What a minibinder needs against a ketosteroid isomerase-like protein: one design, swap by swap

The surface in question is a patch on a ketosteroid isomerase-like protein from Tumebacillus, where a greasy stretch of strands meets the side of a helix and a few loops. It is mostly hydrophobic with some aromatic character, but acidic residues sit in and around it, so a binder has to deal with both grease and negative charge. The binder is a 63-residue minibinder that covers the patch with its first two helices and the loop joining them.

Target sequence: MNKTLIAELNLFLKRYEDATNSHDFAQVAELIAEDAIYWFTDSSCEGIAAIRAYFDQGWATVKEEVYSIRGVRWIAQSDTVSTCTYEFYWQGYIEGVLCEGGGRGTNVLVKQGGRWQIIHEHLSIEQK

Starting binder sequence: GLSPQAKRDVKEYKRLKFILLMLENSDQLTGEKARKAYDRVYREFLVVREKVEKYPGMDEVLQ

On the target, the helix contributes Y54, Q57, G58 and T61, the strands W90, I94, V97, L98, C99, E100 and I125, and the loops T41, D42, V62, E95, G96 and K128. On the starting binder, helix 1 places F18 against Y54, Q57, G58 and T61, with L21 by D42, L23 by I94 and N25 by I125. In the loop, the D27 backbone hydrogen-bonds to E100. In helix 2, R40 forms a salt bridge with E95. The structures are modelled, and every effect on binding below comes from a computed interface score, not from an experiment. Each mutant is compared with the reference, meaning the best design so far.

The first mutant carries R15->H. R15 is in helix 1 of the binder and has no steady contact with the target in the starting design. The swap is predicted to be strongly deleterious, so the reference stays as it is. The model doesn't settle on a trustworthy placement for this mutant, so there are no new contacts to read. The old contacts don't explain the size of the drop either; losing most of arginine's positive charge near an acidic surface is one possible factor.

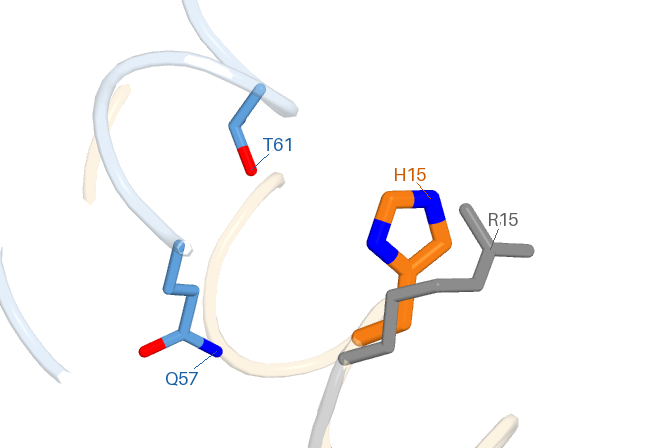
Close-up of R15->H, with the old side chain in gray, the new one in orange and target residues Q57 and T61 in blue. Here and below, any dashes link polar atoms that lie close in one sampled model; only those that persist from model to model count as bonds in the text.

The next mutant combines Y13->F in helix 1 with D27->S and T30->Q in the loop. Y13 and T30 don't touch the target. D27 hydrogen-bonds to E100 through its backbone, while its side chain brings a negative charge close to that same glutamate. The combination is predicted to be neutral, and the reference is unchanged. S27 keeps the backbone hydrogen bond, and its side chain adds one to the backbone of E100. A small polar residue seems to be accepted here, probably because the main link never depended on the aspartate side chain.

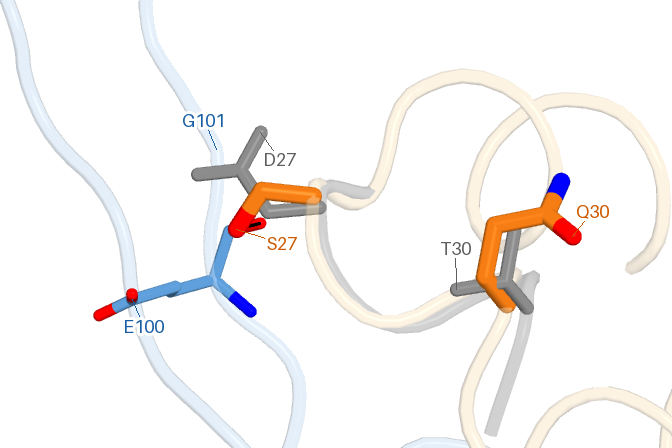
Close-up of D27->S and T30->Q, with target residues E100 and G101.

Now A37->R, in helix 2 of the binder. A37 only grazes E95 and V97 of the target. Predicted affinity decreases sharply, and the reference stays put. R37 does lie against V97, and binder R15 picks up a salt bridge with E95, but K33 loses V97, M22 loses T61 and S26 loses C99. The likely reason is size: a long side chain where a tiny one sat appears to disturb its neighbours' contacts.

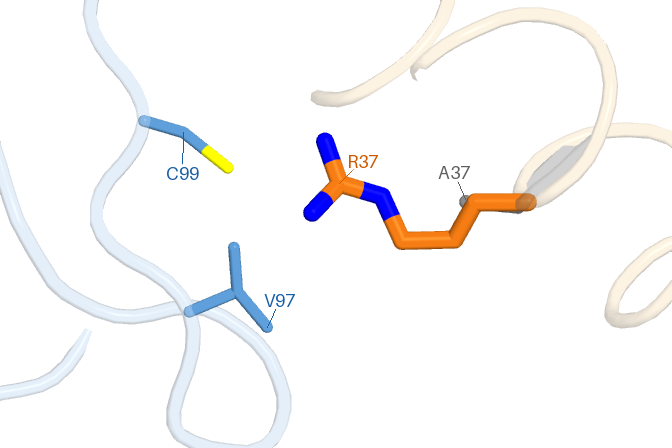
Close-up of A37->R beside target residues V97 and C99, with the old binder laid onto the new pose.

The following mutant has three swaps: K11->A in helix 1, T30->E in the loop and G31->A at the start of helix 2. None of the three original residues has a steady target contact. Together they are predicted to boost binding, so all three are carried forward into the reference. The new residues don't touch the target either. Elsewhere, Q28 gains V97 and the K33 side chain gains a hydrogen bond to the backbone of G96, while I19 and M22 let go of T61 and S26 lets go of C99. Alanine favors helix more than glycine does, so a steadier helix 2 may contribute, but nothing here separates the three swaps.

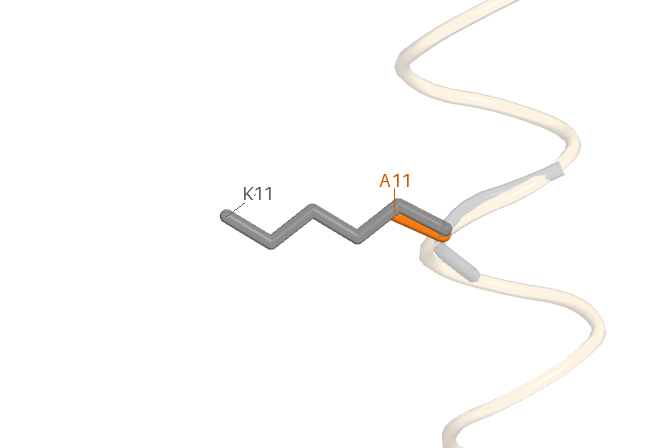
Close-up of K11->A, where no target residue is close enough to be drawn.

On that new reference, the next mutant makes L23->W in helix 1, L29->W in the loop and V41->M in helix 2. L23 sits against I94, L29 grazes L98, and V41 rests on E95. The trio is expected to reduce affinity by a wide margin, and the reference is kept. No reliable pose comes out, so the new contacts are unknown. Two large indoles added at once may simply be too bulky for this surface, though the trio can't say which swap matters.

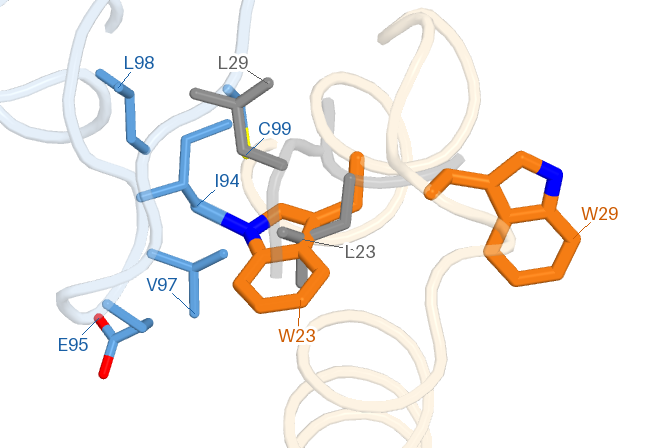
Close-up of L23->W and L29->W, with target residues I94, E95, V97, L98 and C99.

Another triple follows: F18->M and I19->T in helix 1, with K33->E in helix 2. F18 lies against Y54, Q57 and T61, I19 against E95, and K33 hydrogen-bonds to the backbone of G96. The mutant is predicted to diminish binding, and the reference is retained. M18 and T19 keep the same target neighbours as the residues they replace. E33 loses the hydrogen bond and only skims V97. Putting a negative charge into an area that already holds target E95 is a plausible cost, but the three effects aren't separated.

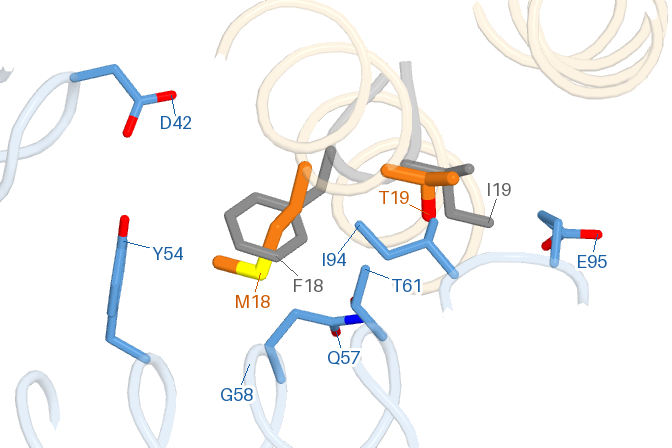
Close-up of F18->M and I19->T, with target residues D42, Y54, Q57, G58, T61, I94 and E95.

K14->R comes next, a single swap in helix 1. K14 has no steady contact with the target. The swap is predicted to be neutral, and the reference doesn't change. R14 just reaches Q57. Since both residues are long and positively charged, a small effect is unsurprising.

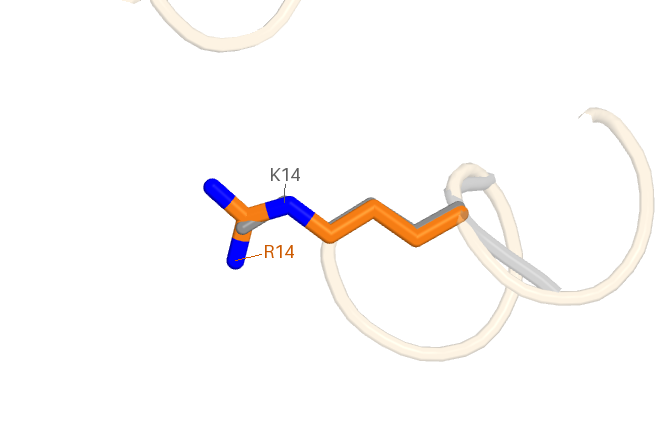
Close-up of K14->R, with no target residue close enough to be drawn.

The next mutant tests L23->W by itself. L23 rests on target I94. Predicted affinity decreases greatly, so the reference keeps its leucine. What is striking is that W23 covers more of the target, reaching I94, E95 and V97. R15 also gains a salt bridge with E95, and L29 gains a backbone hydrogen bond to L98 and contact with E100, while V41 loses E95. The gained contacts therefore don't explain the drop; the inference is that tryptophan is too large for this spot.

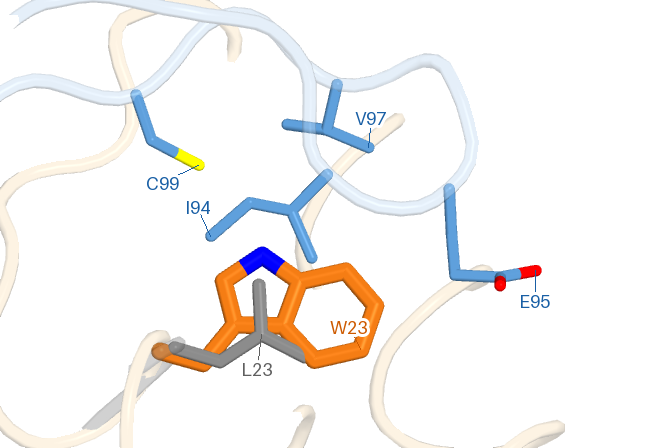
Close-up of L23->W, with target residues I94, E95, V97 and C99.

Then come F18->W and N25->V in helix 1, with K33->L in helix 2. F18 touches Y54, Q57 and T61, N25 sits against I125, and the K33 side chain hydrogen-bonds to the backbone of G96. This mutant is expected to reduce affinity strongly, and the reference stands. W18 shifts to Q57, G58, T61 and V62, leaving Y54. V25 has no steady contact, and L33 only brushes V97. I19 gains T61. Leucine can't replace the hydrogen bond that lysine makes, which may be part of the loss, but the blame can't be divided.

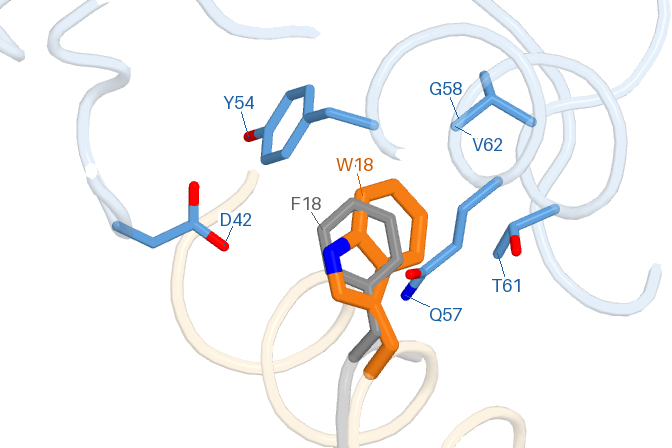
Close-up of F18->W, with target residues D42, Y54, Q57, G58, T61 and V62.

The next combination is F18->E and L21->E in helix 1, plus V41->Y in helix 2. In the reference, F18 lies against Y54, Q57 and T61, L21 against D42, and V41 against E95. The mutant is predicted to be severely deleterious, and the reference is kept. The model finds no dependable pose. Two new negative charges, one of them replacing a residue beside target D42, likely bring repulsion and lose hydrophobic cover, though V41->Y could also contribute.

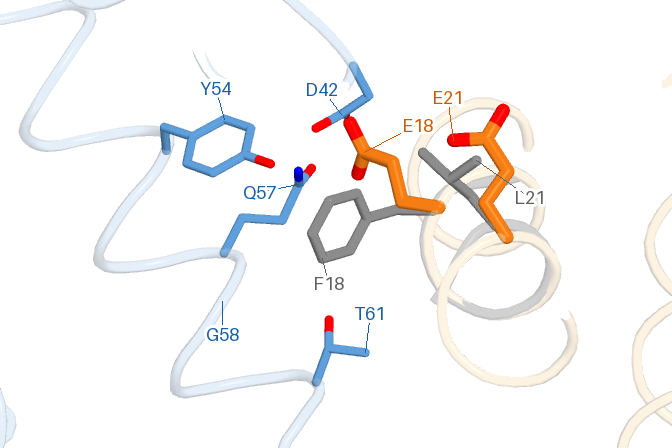
Close-up of F18->E and L21->E, with the mutant laid onto the earlier design's pose and target residues D42, Y54, Q57, G58 and T61.

Next are I19->F in helix 1 and K33->D and A34->S in helix 2. I19 rests on E95, K33 hydrogen-bonds to the G96 backbone, and A34 grazes V97. A large drop in affinity is predicted, and the reference is unchanged. Again there is no trustworthy pose to inspect. Reversing the charge at K33 close to acidic target residues is a reasonable suspect, but F19 and S34 came along with it.

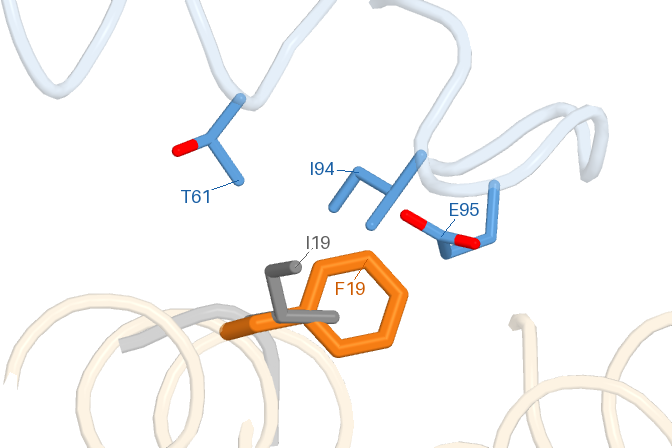
Close-up of I19->F, with the mutant laid onto the earlier design's pose and target residues T61, I94 and E95.

L21->F is a single swap in helix 1. L21 sits against target D42. The swap is predicted to be beneficial, and F21 joins the reference alongside A11, E30 and A31. F21 keeps D42 and adds T41. The simplest reading is that the larger aromatic ring covers more of this loop than leucine does.

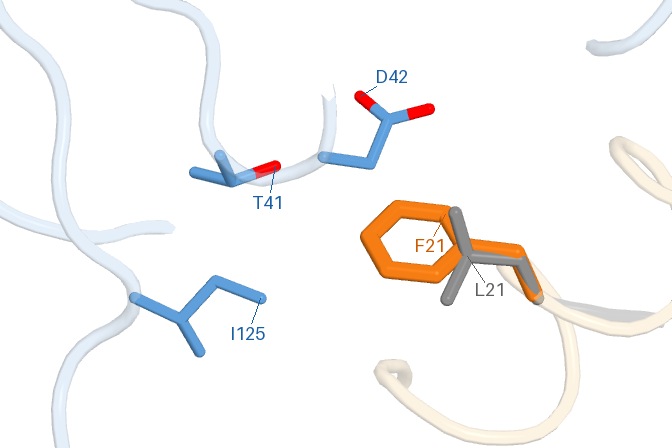
Close-up of L21->F, with target residues T41, D42 and I125.

With F21 in place, the next mutant takes F18->I and N25->W in helix 1 and R40->E in helix 2. F18 contacts Y54, Q57 and T61, N25 contacts I125, and R40 makes a salt bridge with E95. Binding is predicted to diminish drastically, so none of the three is kept. No pose is reliable enough to give new contacts. R40->E would set a negative charge against target E95 in place of an attraction, which probably hurts, but the other two swaps may hurt as well.

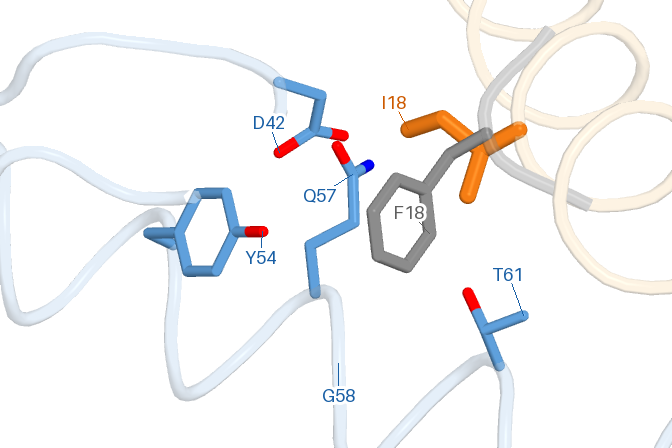
Close-up of F18->I, with target residues D42, Y54, Q57, G58 and T61.

Another triple joins P4->E in helix 1, D27->T in the loop and A37->V in helix 2. P4 touches nothing on the target. D27 has its backbone hydrogen bond to E100 and now a salt bridge with K128, and A37 grazes E95 and V97. The set is predicted to be neutral, and the reference remains. T27 keeps the backbone hydrogen bond but not the salt bridge. V37 sits more firmly on E95 and V97, R15 gains a salt bridge with E95, and V41 loses its contact there. Gains and losses may offset one another.

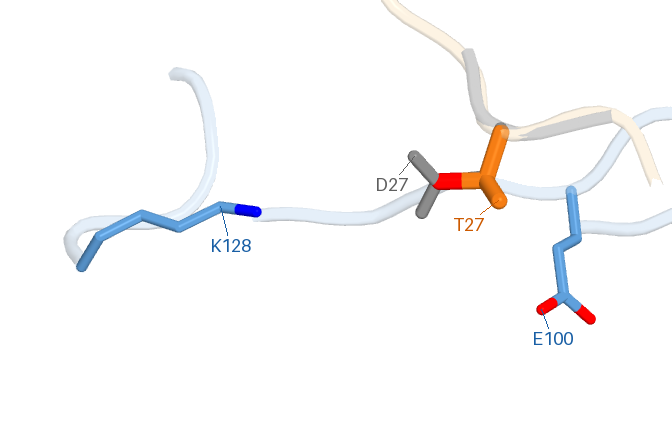
Close-up of D27->T, with target residues E100 and K128.

The next mutant changes F21->I and L23->Q in helix 1 and R40->F in helix 2. F21 covers T41 and D42, L23 rests on I94, and R40 pairs with E95. Predicted affinity falls steeply, and the reference holds. I21 keeps D42 but loses T41, Q23 still meets I94, and F40 has no steady contact. F18 gains G58, while I19 loses E95. Losing the salt bridge to E95 is a likely contributor, with the share of each swap unknown.

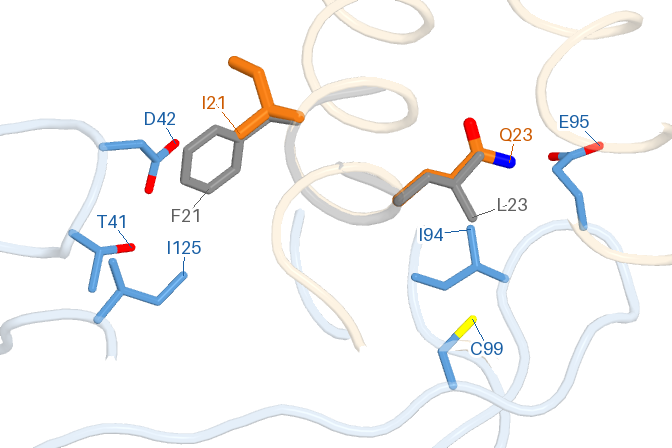
Close-up of F21->I and L23->Q, with target residues T41, D42, I94, E95, C99 and I125.

K14->R is then tried again, this time with F21 present. K14 now just reaches target Q57. The swap is once more predicted to be neutral, and K14 stays. R14 has no steady contact, and the salt bridge between D27 and K128 disappears. Keeping the positive charge probably matters more here than which residue carries it.

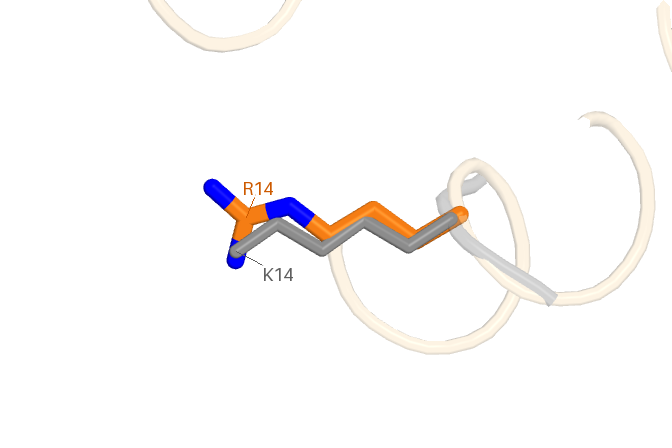
Close-up of K14->R in the design that contains F21, with no target residue close enough to be drawn.

Now a single swap in the loop, S26->A. S26 lies against target W90. The swap is expected to reduce affinity, and serine is kept. A26 still meets W90 and also touches C99, so the contacts don't explain the loss. What has gone is serine's hydroxyl, which may help in a way the contacts don't show.

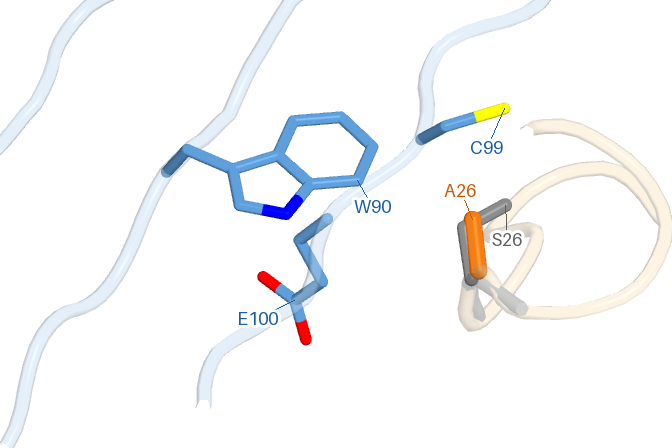
Close-up of S26->A, with target residues W90, C99 and E100.

The best design overall is therefore the starting binder with K11->A, T30->E, G31->A and L21->F, and its predicted affinity is far higher than that of the start.

Final binder sequence: GLSPQAKRDVAEYKRLKFILFMLENSDQLEAEKARKAYDRVYREFLVVREKVEKYPGMDEVLQ

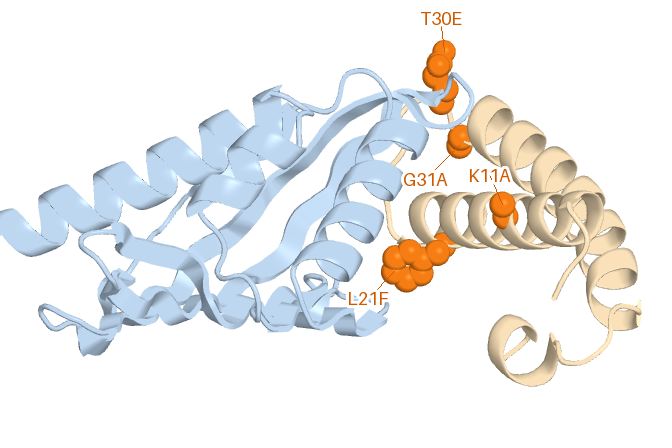
The whole final complex, with the target in pale blue, the binder in pale orange and the side chains that differ from the start as orange spheres.

What does this target want from a binder? The predictions favor a hydrophobic ridge on helix 1. Position 21 has the clearest positive evidence: phenylalanine beats leucine there on its own, covering T41 and D42. Position 23 favors leucine against I94, and tryptophan alone is costly. F18 fits the helix surface around Y54, Q57 and T61; every mutant that replaces it fares worse, but always with other swaps present.

Around E95 and G96, the predictions favor positive charge. R40 pairs with E95, and K33 reaches the G96 backbone. Mutants that replace either one all do worse, though never in isolation. R15 deserves the same care: histidine alone is very costly there, even though arginine's salt bridge with E95 appears only in some models.

In the loop, keep S26 and the backbone hydrogen bond from position 27 to E100. The side chain at 27 looks flexible, since serine and threonine both appear in neutral combinations. Position 37 favors something small: arginine alone is harmful, while valine appears in a neutral set. Position 14 accepts lysine or arginine.

Above all, the predictions advise against adding negative charge beside D42 or E95, although that evidence comes only from combinations. They also warn against assuming that a bigger side chain with broader contact will raise predicted affinity: it seems to help at 21 and to hurt at 23. Finally, don't ignore residues away from the interface: the predicted gain from K11->A, T30->E and G31->A comes without any of them touching the target, and which one matters remains open.